The chemical problem at this site is variety packed into a small area. Greasy side chains and an exposed aromatic ring lie beside acidic groups, and the loops also present backbone polar atoms that need partners. A good binder has to fill the oily patches without stranding charge and still reach those backbone groups. The target is a glyoxalase-like domain-containing protein from Aquimarina, and the binder is a nanobody, a single antibody domain that makes its contacts through three loops, CDR1, CDR2 and CDR3. All structures and binding outcomes here are computed from predicted interfaces, and none has been measured.

Target sequence: MSKLFSHASCVLPVSNIDRSIEFYTNKLGFEVTFSWNTPIDYAIVKRENIEIHLTLKEGYEKDEFIHTNIYVFVNDIQLLHEEYTSKHVTFYRDLNDQEYGMTDFDIMDLDGHILTFGMIN

Starting nanobody sequence: QVQLQESGGGLVQAGGSLRLSCAASGRTSSIAEMGWFRQAPGKEREFVAAVVTVNDLTYNADSVKGRFTISRDNAKNTVSLQMNSLKPEDTAVYYCAAGPYLKEGGGRNIYWGQGTQVTVSS

Predicted structure:
């Protein structure tokens, strides 16, 4: 019996989509798998099975509430942390063990969206 | 292992201005946000303003929006709060804070300063 659900993706509003694409690809190791319009106003970036949609919203400001927008489960959190360190990624919250049984860290993108990457202790 | 040293508090007339400053020392490389809380007599401590260290995004509580401006000097690990158009209701002890998610009350990894009194006379 095939599953009813296939996968899920988050959709993040961004103020400068070209710069956001550059951040997700050059710093976080994603690749662009889709873009729309010229100039681009919608893009999809993907790394393995993790897919993020970027939608241009001129004047977007995230100024009310900082929270995790996506939790990415990682099979080797130490290896990922080493990769991002070597790429000079700045961690919003550095790698640490949490009471809820995960070892995780936070990356903030250019518009204040939080990606949390974590692995079970 | 982060120490916060506040300065700049004092007495000021309503309508006046003050500038608070906070210097961070110790293991400062992992501080997610720096910011300010305040506590008036008989009230709970409330969020005032914060700046995100990785990209200098700032945010303020609604009660001070347009009147208070937070800024950061990354080279000196300092944050400043410029307080304009002060009101008697702004009278409180102001605390510097450092850590993640300050507006949401932070997590367990919040470092606090000792507090500096701001008194606004009518």
């Amino acid at each position: 019996m095939s599953k009813l659900f296939s996968h899920a993706s988050c959709v993040l509003p961004v103020s400068n989509i070209d710069r956001s694409i550059e951040f997700y690809t050059n710093k976080l190791g994603f690749e662009v798998t889709f873009s729309w319009n010229t100039p681009i106003d919608y893009a999809i970036v993907k790394r393995e099975n993790i897919e993020i949609h970027l939608t241009l919203k001129e004047g977007y400001e995230k100024d009310e509430f900082i929270h995790t927008n996506i939790y990415v489960f990682v099979n080797d959190i130490q290896l990922l942390h080493e990769e991002y360190t070597s790429k000079h990624v700045t961690f919003y919250r550095d790698l640490n063990d949490q009471e809820y049984g995960m070892t995780d860290f936070d990356i903030m993108d250019l518009d204040g969206h939080i990606l949390t990457f974590g692995m079970i202790n | 292992q982060v120490q916060l040293q506040e300065s700049g508090g004092g007495l000021v007339q309503a309508g006046g201005s003050l500038r608070l400053s906070c210097a961070a020392s110790g293991r400062t490389s992992s501080i997610a946000e720096m910011g300010w809380f305040r506590q008036a007599p008989g009230k709970e401590r409330e969020f005032v303003a914060a700046v995100v260290t990785v990209n200098d995004l700032t945010y303020n509580a609604d009660s001070v929006k347009g009147r208070f401006t937070i800024s950061r000097d990354n080279a000196k690990n300092t944050v400043s709060l410029q307080m304009n158009s002060l009101k008697p209701e702004d009278t409180a002890v102001y605390y510097c804070a450092a850590g993640p998610y300050l507006k949401e009350g932070g997590g367990r990894n919040i470092y606090w300063g000792q507090g500096t009194q701001v008194t606004v006379s009518s």

Residues are numbered sequentially along each chain, not by an antibody numbering scheme. In the starting model, binder A32 and E33 in CDR1 meet target Y92, and E33 also hydrogen-bonds to it. In CDR2, V52 and V54 rest near target M108, while Y59 covers target I66. In CDR3, Y101 packs against target I66 and Y92 and hydrogen-bonds to target D106, and its backbone bonds to Y92. Nearby, K103 reaches the backbone of target E64, E104 lies on target F65, and R108 pairs with target E99.

The first design makes one change, G106R, in CDR3. G106 has no steady contact with the target. The change is predicted to leave binding about where it was, so the starting design is kept. R106 finds no steady partner either, although binder Y59 gains contact with target E64 and E104 gains a hydrogen bond to the backbone of target I66. A long charged side chain probably adds little while it has nothing to hold.

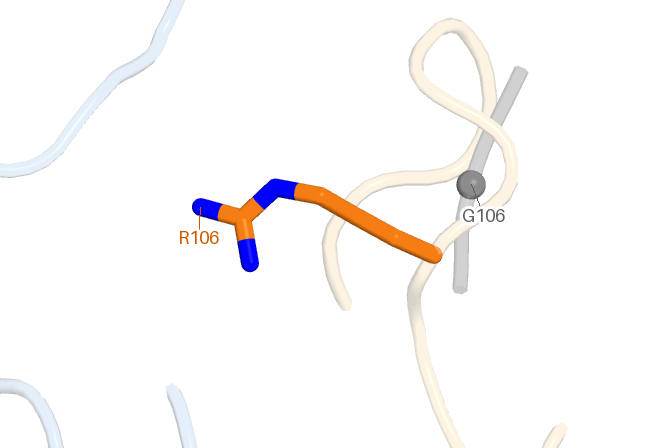
Close-up of G106R, with the old side chain gray and the new one orange; the target's residues are blue in these views, but none is close enough to be drawn here. Dashes in these pictures mark polar contacts in a single prediction; the discussion ignores those that don't recur across predictions.

The second design combines L57R in CDR2 with G106R, again from the start. L57 only grazes target K62 and G112. Together the changes are predicted to boost binding, and this becomes the best design so far. R57 hydrogen-bonds to the backbone of target K62 and R106 to that of I66, while V52 loses its packing on Y92. Since G106R alone changes little, the gain depends on L57R being present, alone or in partnership. A plausible reason is that arginine can satisfy backbone polar groups that leucine cannot.

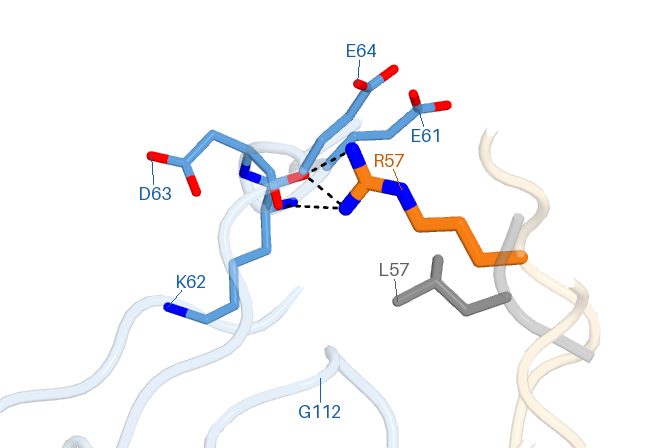
Close-up of L57R with target residues E61, K62, D63, E64 and G112.

The next design tests N109F in CDR3. N109 makes slight contact with target N96. The change is predicted to diminish binding, and the best design so far stands. The model does not place F109 dependably, so no new contacts can be read. One inference is that a bulky, nonpolar ring suits a polar asparagine neighbor poorly.

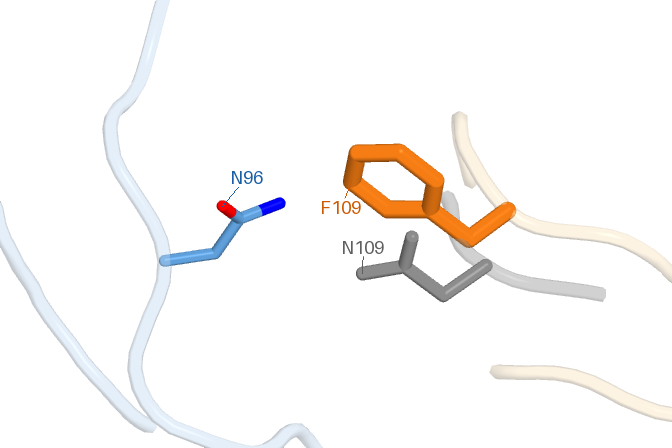
Close-up of N109F with target residue N96.

V54I follows, in CDR2, where V54 packs on target M108. This small enlargement is predicted to boost binding and is carried forward. I54 still covers M108 and also touches target T90 and Y92. The extra carbon likely gives more nonpolar surface to share with them.

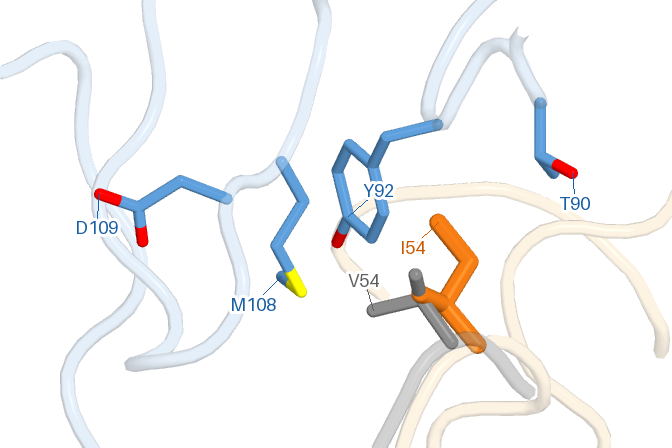
Close-up of V54I with target residues T90, Y92, M108 and D109.

Another design pairs R57Y in CDR2 with Y101K in CDR3. R57 holds the backbone of target K62; Y101 packs on I66 and Y92, bonds to D106, and uses its own backbone to bond to Y92. The pair is predicted to diminish binding severely, and the best design so far is unchanged. Neither new side chain has a trustworthy position. Lysine could in principle attract acidic D106, but it lacks tyrosine's aromatic surface; how the loss divides between the two changes is unknown.

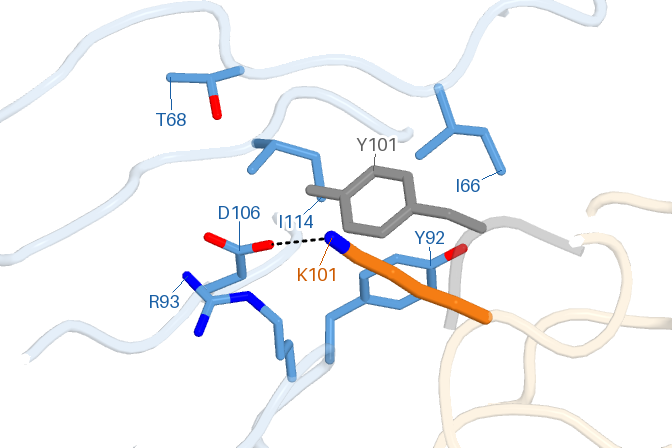
Close-up of Y101K with target residues I66, T68, Y92, R93, D106 and I114.

Three CDR3 changes come together next: Y101H, K103F and R108I. Besides the Y101 contacts, K103 forms a salt bridge with target E64, and R108 lies loosely near target D97, Q98 and E99. A large drop in binding is predicted, so the design is set aside. None of the three replacements settles reliably. Removing two positive charges close to acidic residues is a likely handicap, but this design cannot separate it from the loss of Y101.

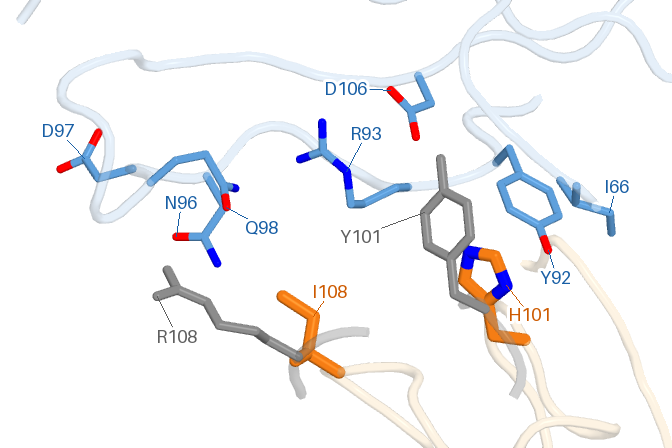
Close-up of Y101H and R108I with target residues I66, Y92, R93, N96, D97, Q98 and D106.

Y101R then changes the tyrosine alone, with the same contacts to I66, Y92 and D106 at stake. It is predicted to diminish binding greatly, and the best design so far remains in place. R101 has no dependable pose. Here the loss belongs to this one position, and it suggests that a positive charge near D106 does not make up for the missing phenol.

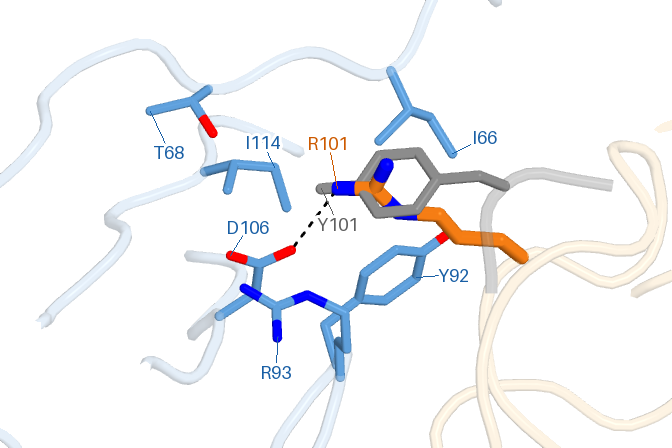
Close-up of Y101R with target residues I66, T68, Y92, R93, D106 and I114.

Y101H asks the same question with a smaller aromatic ring. Again the tyrosine's packing and its bond to D106 are replaced. Binding is predicted to fall sharply, and the change is not kept. H101 is not placed with confidence. Being aromatic is apparently not enough; tyrosine's larger ring and hydroxyl together may be what matters.

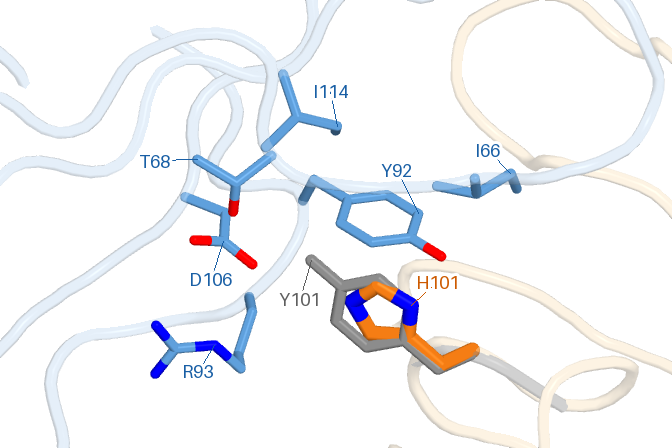
Close-up of Y101H, with the variant laid onto the earlier design's pose, and target residues I66, T68, Y92, R93, D106 and I114.

The next design spreads three changes across the loops: E33V in CDR1, I54S in CDR2 and E104A in CDR3. E33 packs on and hydrogen-bonds to target Y92, I54 covers T90, Y92 and M108, and E104 packs on F65 and I66 while bonding to the backbone of I66. Together they are predicted to diminish binding severely, leaving the best design so far as it was. No new contacts can be trusted. All three replacements are smaller, so lost contact area is a reasonable explanation, though no single change can be blamed.

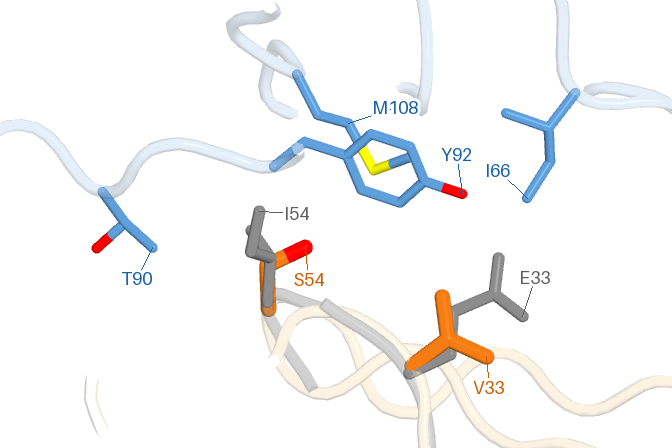
Close-up of I54S and E33V, with the variant laid onto the earlier design's pose, and target residues I66, T90, Y92 and M108.

A32N in CDR1 is then joined to E104A. A32 packs on target Y92, and E104 has the contacts just described. The prediction is another large loss, and neither change is carried forward. Both new residues lack a reliable placement. Alanine at 104 cannot make the side-chain hydrogen bond to I66, while asparagine at 32 puts a polar group where a small nonpolar one sits; either could contribute.

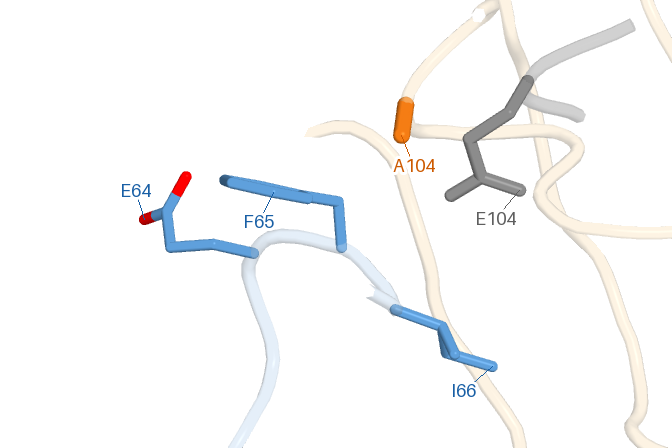
Close-up of E104A with target residues E64, F65 and I66.

The next trio is R57K, Y101D and E104R. It alters the grip on the K62 backbone, the Y101 contacts, and E104's hold on F65 and I66. Binding is predicted to drop heavily, and the best design so far is retained. The new side chains are not positioned confidently. D101 would bring a negative charge near target D106, a probable source of repulsion, but the combination hides each change's share.

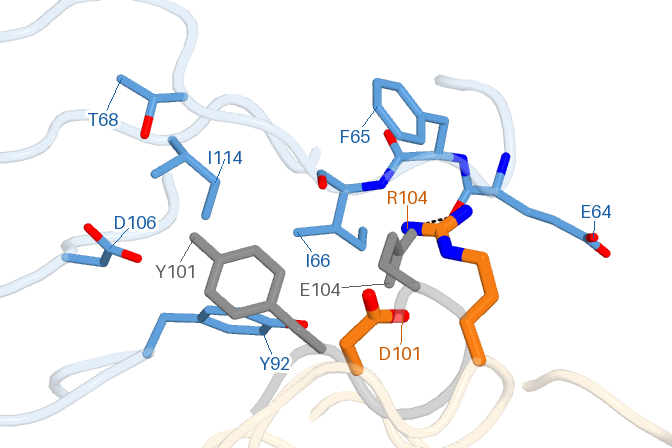
Close-up of Y101D and E104R with target residues E64, F65, I66, T68, Y92, D106 and I114.

E104L changes that glutamate alone. E104 packs on target F65 and I66 and bonds to the backbone of I66. The swap is predicted to make little difference to binding, so E104 stays. L104 only brushes F65, I66 and H67, while V52 regains packing on Y92 and Y101 reaches H67. These contacts elsewhere may offset the lost hydrogen bond.

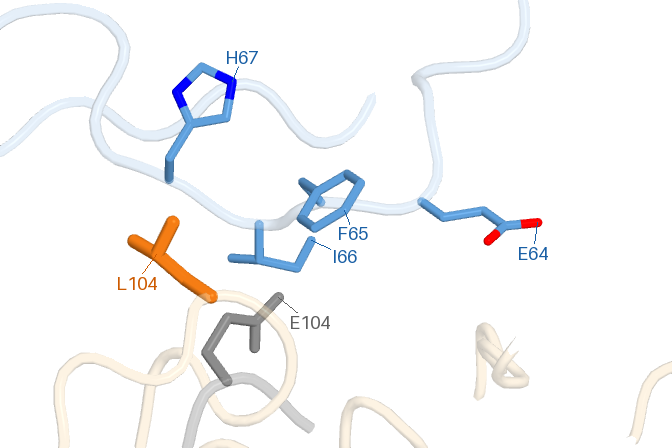
Close-up of E104L with target residues E64, F65, I66 and H67.

Another three-part design combines I54V and Y59R in CDR2 with R106G in CDR3. I54 covers T90, Y92 and M108, Y59 packs on target E64 and I66, and R106 holds the backbone of I66. The set is predicted to diminish binding greatly and is rejected. No confident new contacts emerge. Valine offers less nonpolar surface than isoleucine, and glycine has no side chain to bond with, but the cost of each change cannot be isolated.

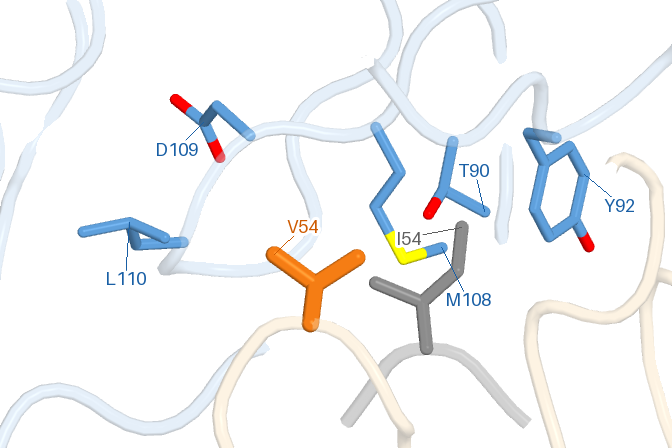
Close-up of I54V with target residues T90, Y92, M108, D109 and L110.

E104I revisits the CDR3 glutamate that packs on F65 and I66 and bonds to the backbone of I66. It is predicted to diminish binding, and E104 is kept once more. I104 packs only on F65. Losing the hydrogen bond may hurt, but E104L loses it too at little cost, so the contacts do not fully explain why these two greasy residues differ.

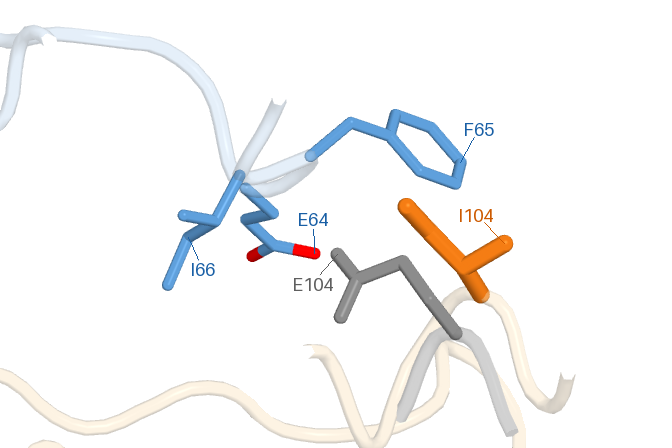
Close-up of E104I with target residues E64, F65 and I66.

P100N, in CDR3, replaces a proline that packs on target Y92 and R93. It is predicted to boost binding and becomes the best design so far. N100 touches the same two residues. Around it, Y101 gains packing on R93 and D106, and V52 on Y92, while E33 loses its packing on Y92 but keeps its hydrogen bond. Asparagine constrains the backbone less than proline, which may let the loop settle better.

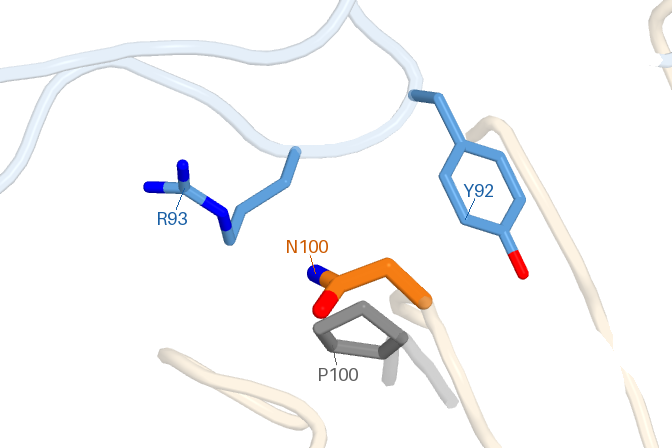
Close-up of P100N with target residues Y92 and R93.

The last design combines S29D in CDR1, Y59F in CDR2 and N109D in CDR3. S29 grazes target T90, Y59 packs on E64 and I66, and N109 lies lightly against N96. Together they are predicted to boost binding, and all three are kept. Each new residue has the same neighbors as before, while R108 trades a hydrogen bond with target Q98 for one with N96. That shift is the only clear new contact, and the gain cannot be credited to any one change.

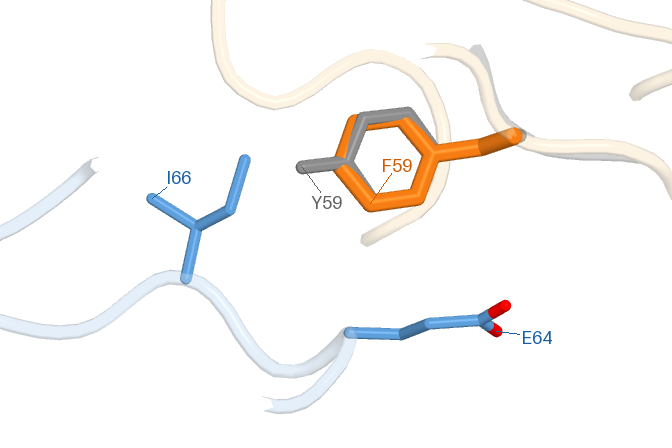
Close-up of Y59F with target residues E64 and I66.

This last design is the best overall, and its binding is predicted to be far stronger than the starting design's. It carries S29D, V54I, L57R, Y59F, P100N, G106R and N109D. In its model, R57 also forms a salt bridge with target E61.

Final nanobody sequence: QVQLQESGGGLVQAGGSLRLSCAASGRTDSIAEMGWFRQAPGKEREFVAAVVTINDRTFNADSVKGRFTISRDNAKNTVSLQMNSLKPEDTAVYYCAAGNYLKEGRGRDIYWGQGTQVTVSS

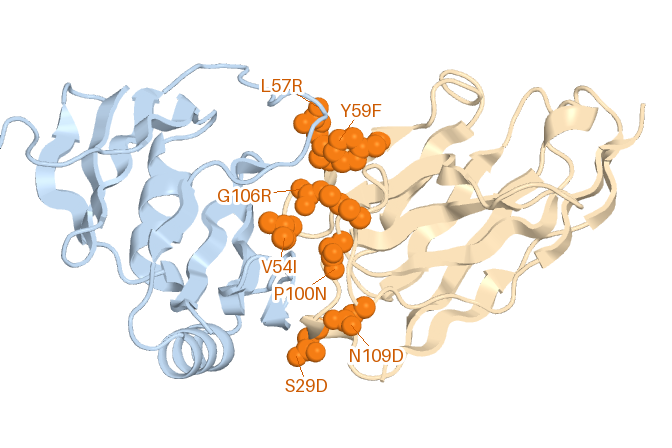
The whole final complex, with the target pale blue, the binder pale orange, and the side chains that differ from the start shown as orange spheres.

The predictions favor a binder built around Y101. Lysine, arginine, histidine and aspartate there all accompany large losses, and arginine and histidine do so as single changes. This position seems to need a tyrosine that can cover I66 and Y92 while bonding to D106. Position 54 favors a branched, nonpolar side chain against T90, Y92 and M108: isoleucine is better than valine when tested alone, and serine appears only in a failing combination.

Around the target's 61–67 loop, the predictions favor side chains that pair with acids or reach the backbone. Arginine at 57 looks useful, though its gain came alongside R106, which does little alone, and its replacements were tested only together with changes at Y101. K103 suits acidic E64, but its loss was never tested separately. At 104, glutamate is the safe choice: leucine is tolerated, isoleucine is worse, and alanine and arginine appear only in failing groups. Position 59 accepts an aromatic ring over I66, while arginine there is doubtful.

Near N96, a small polar or acidic residue at 109 is favored over phenylalanine, although aspartate's own share is unproven. Asparagine at 100 is favored over proline. Above all, the predictions advise against giving up Y101 for charge alone, or trimming several contact residues at once.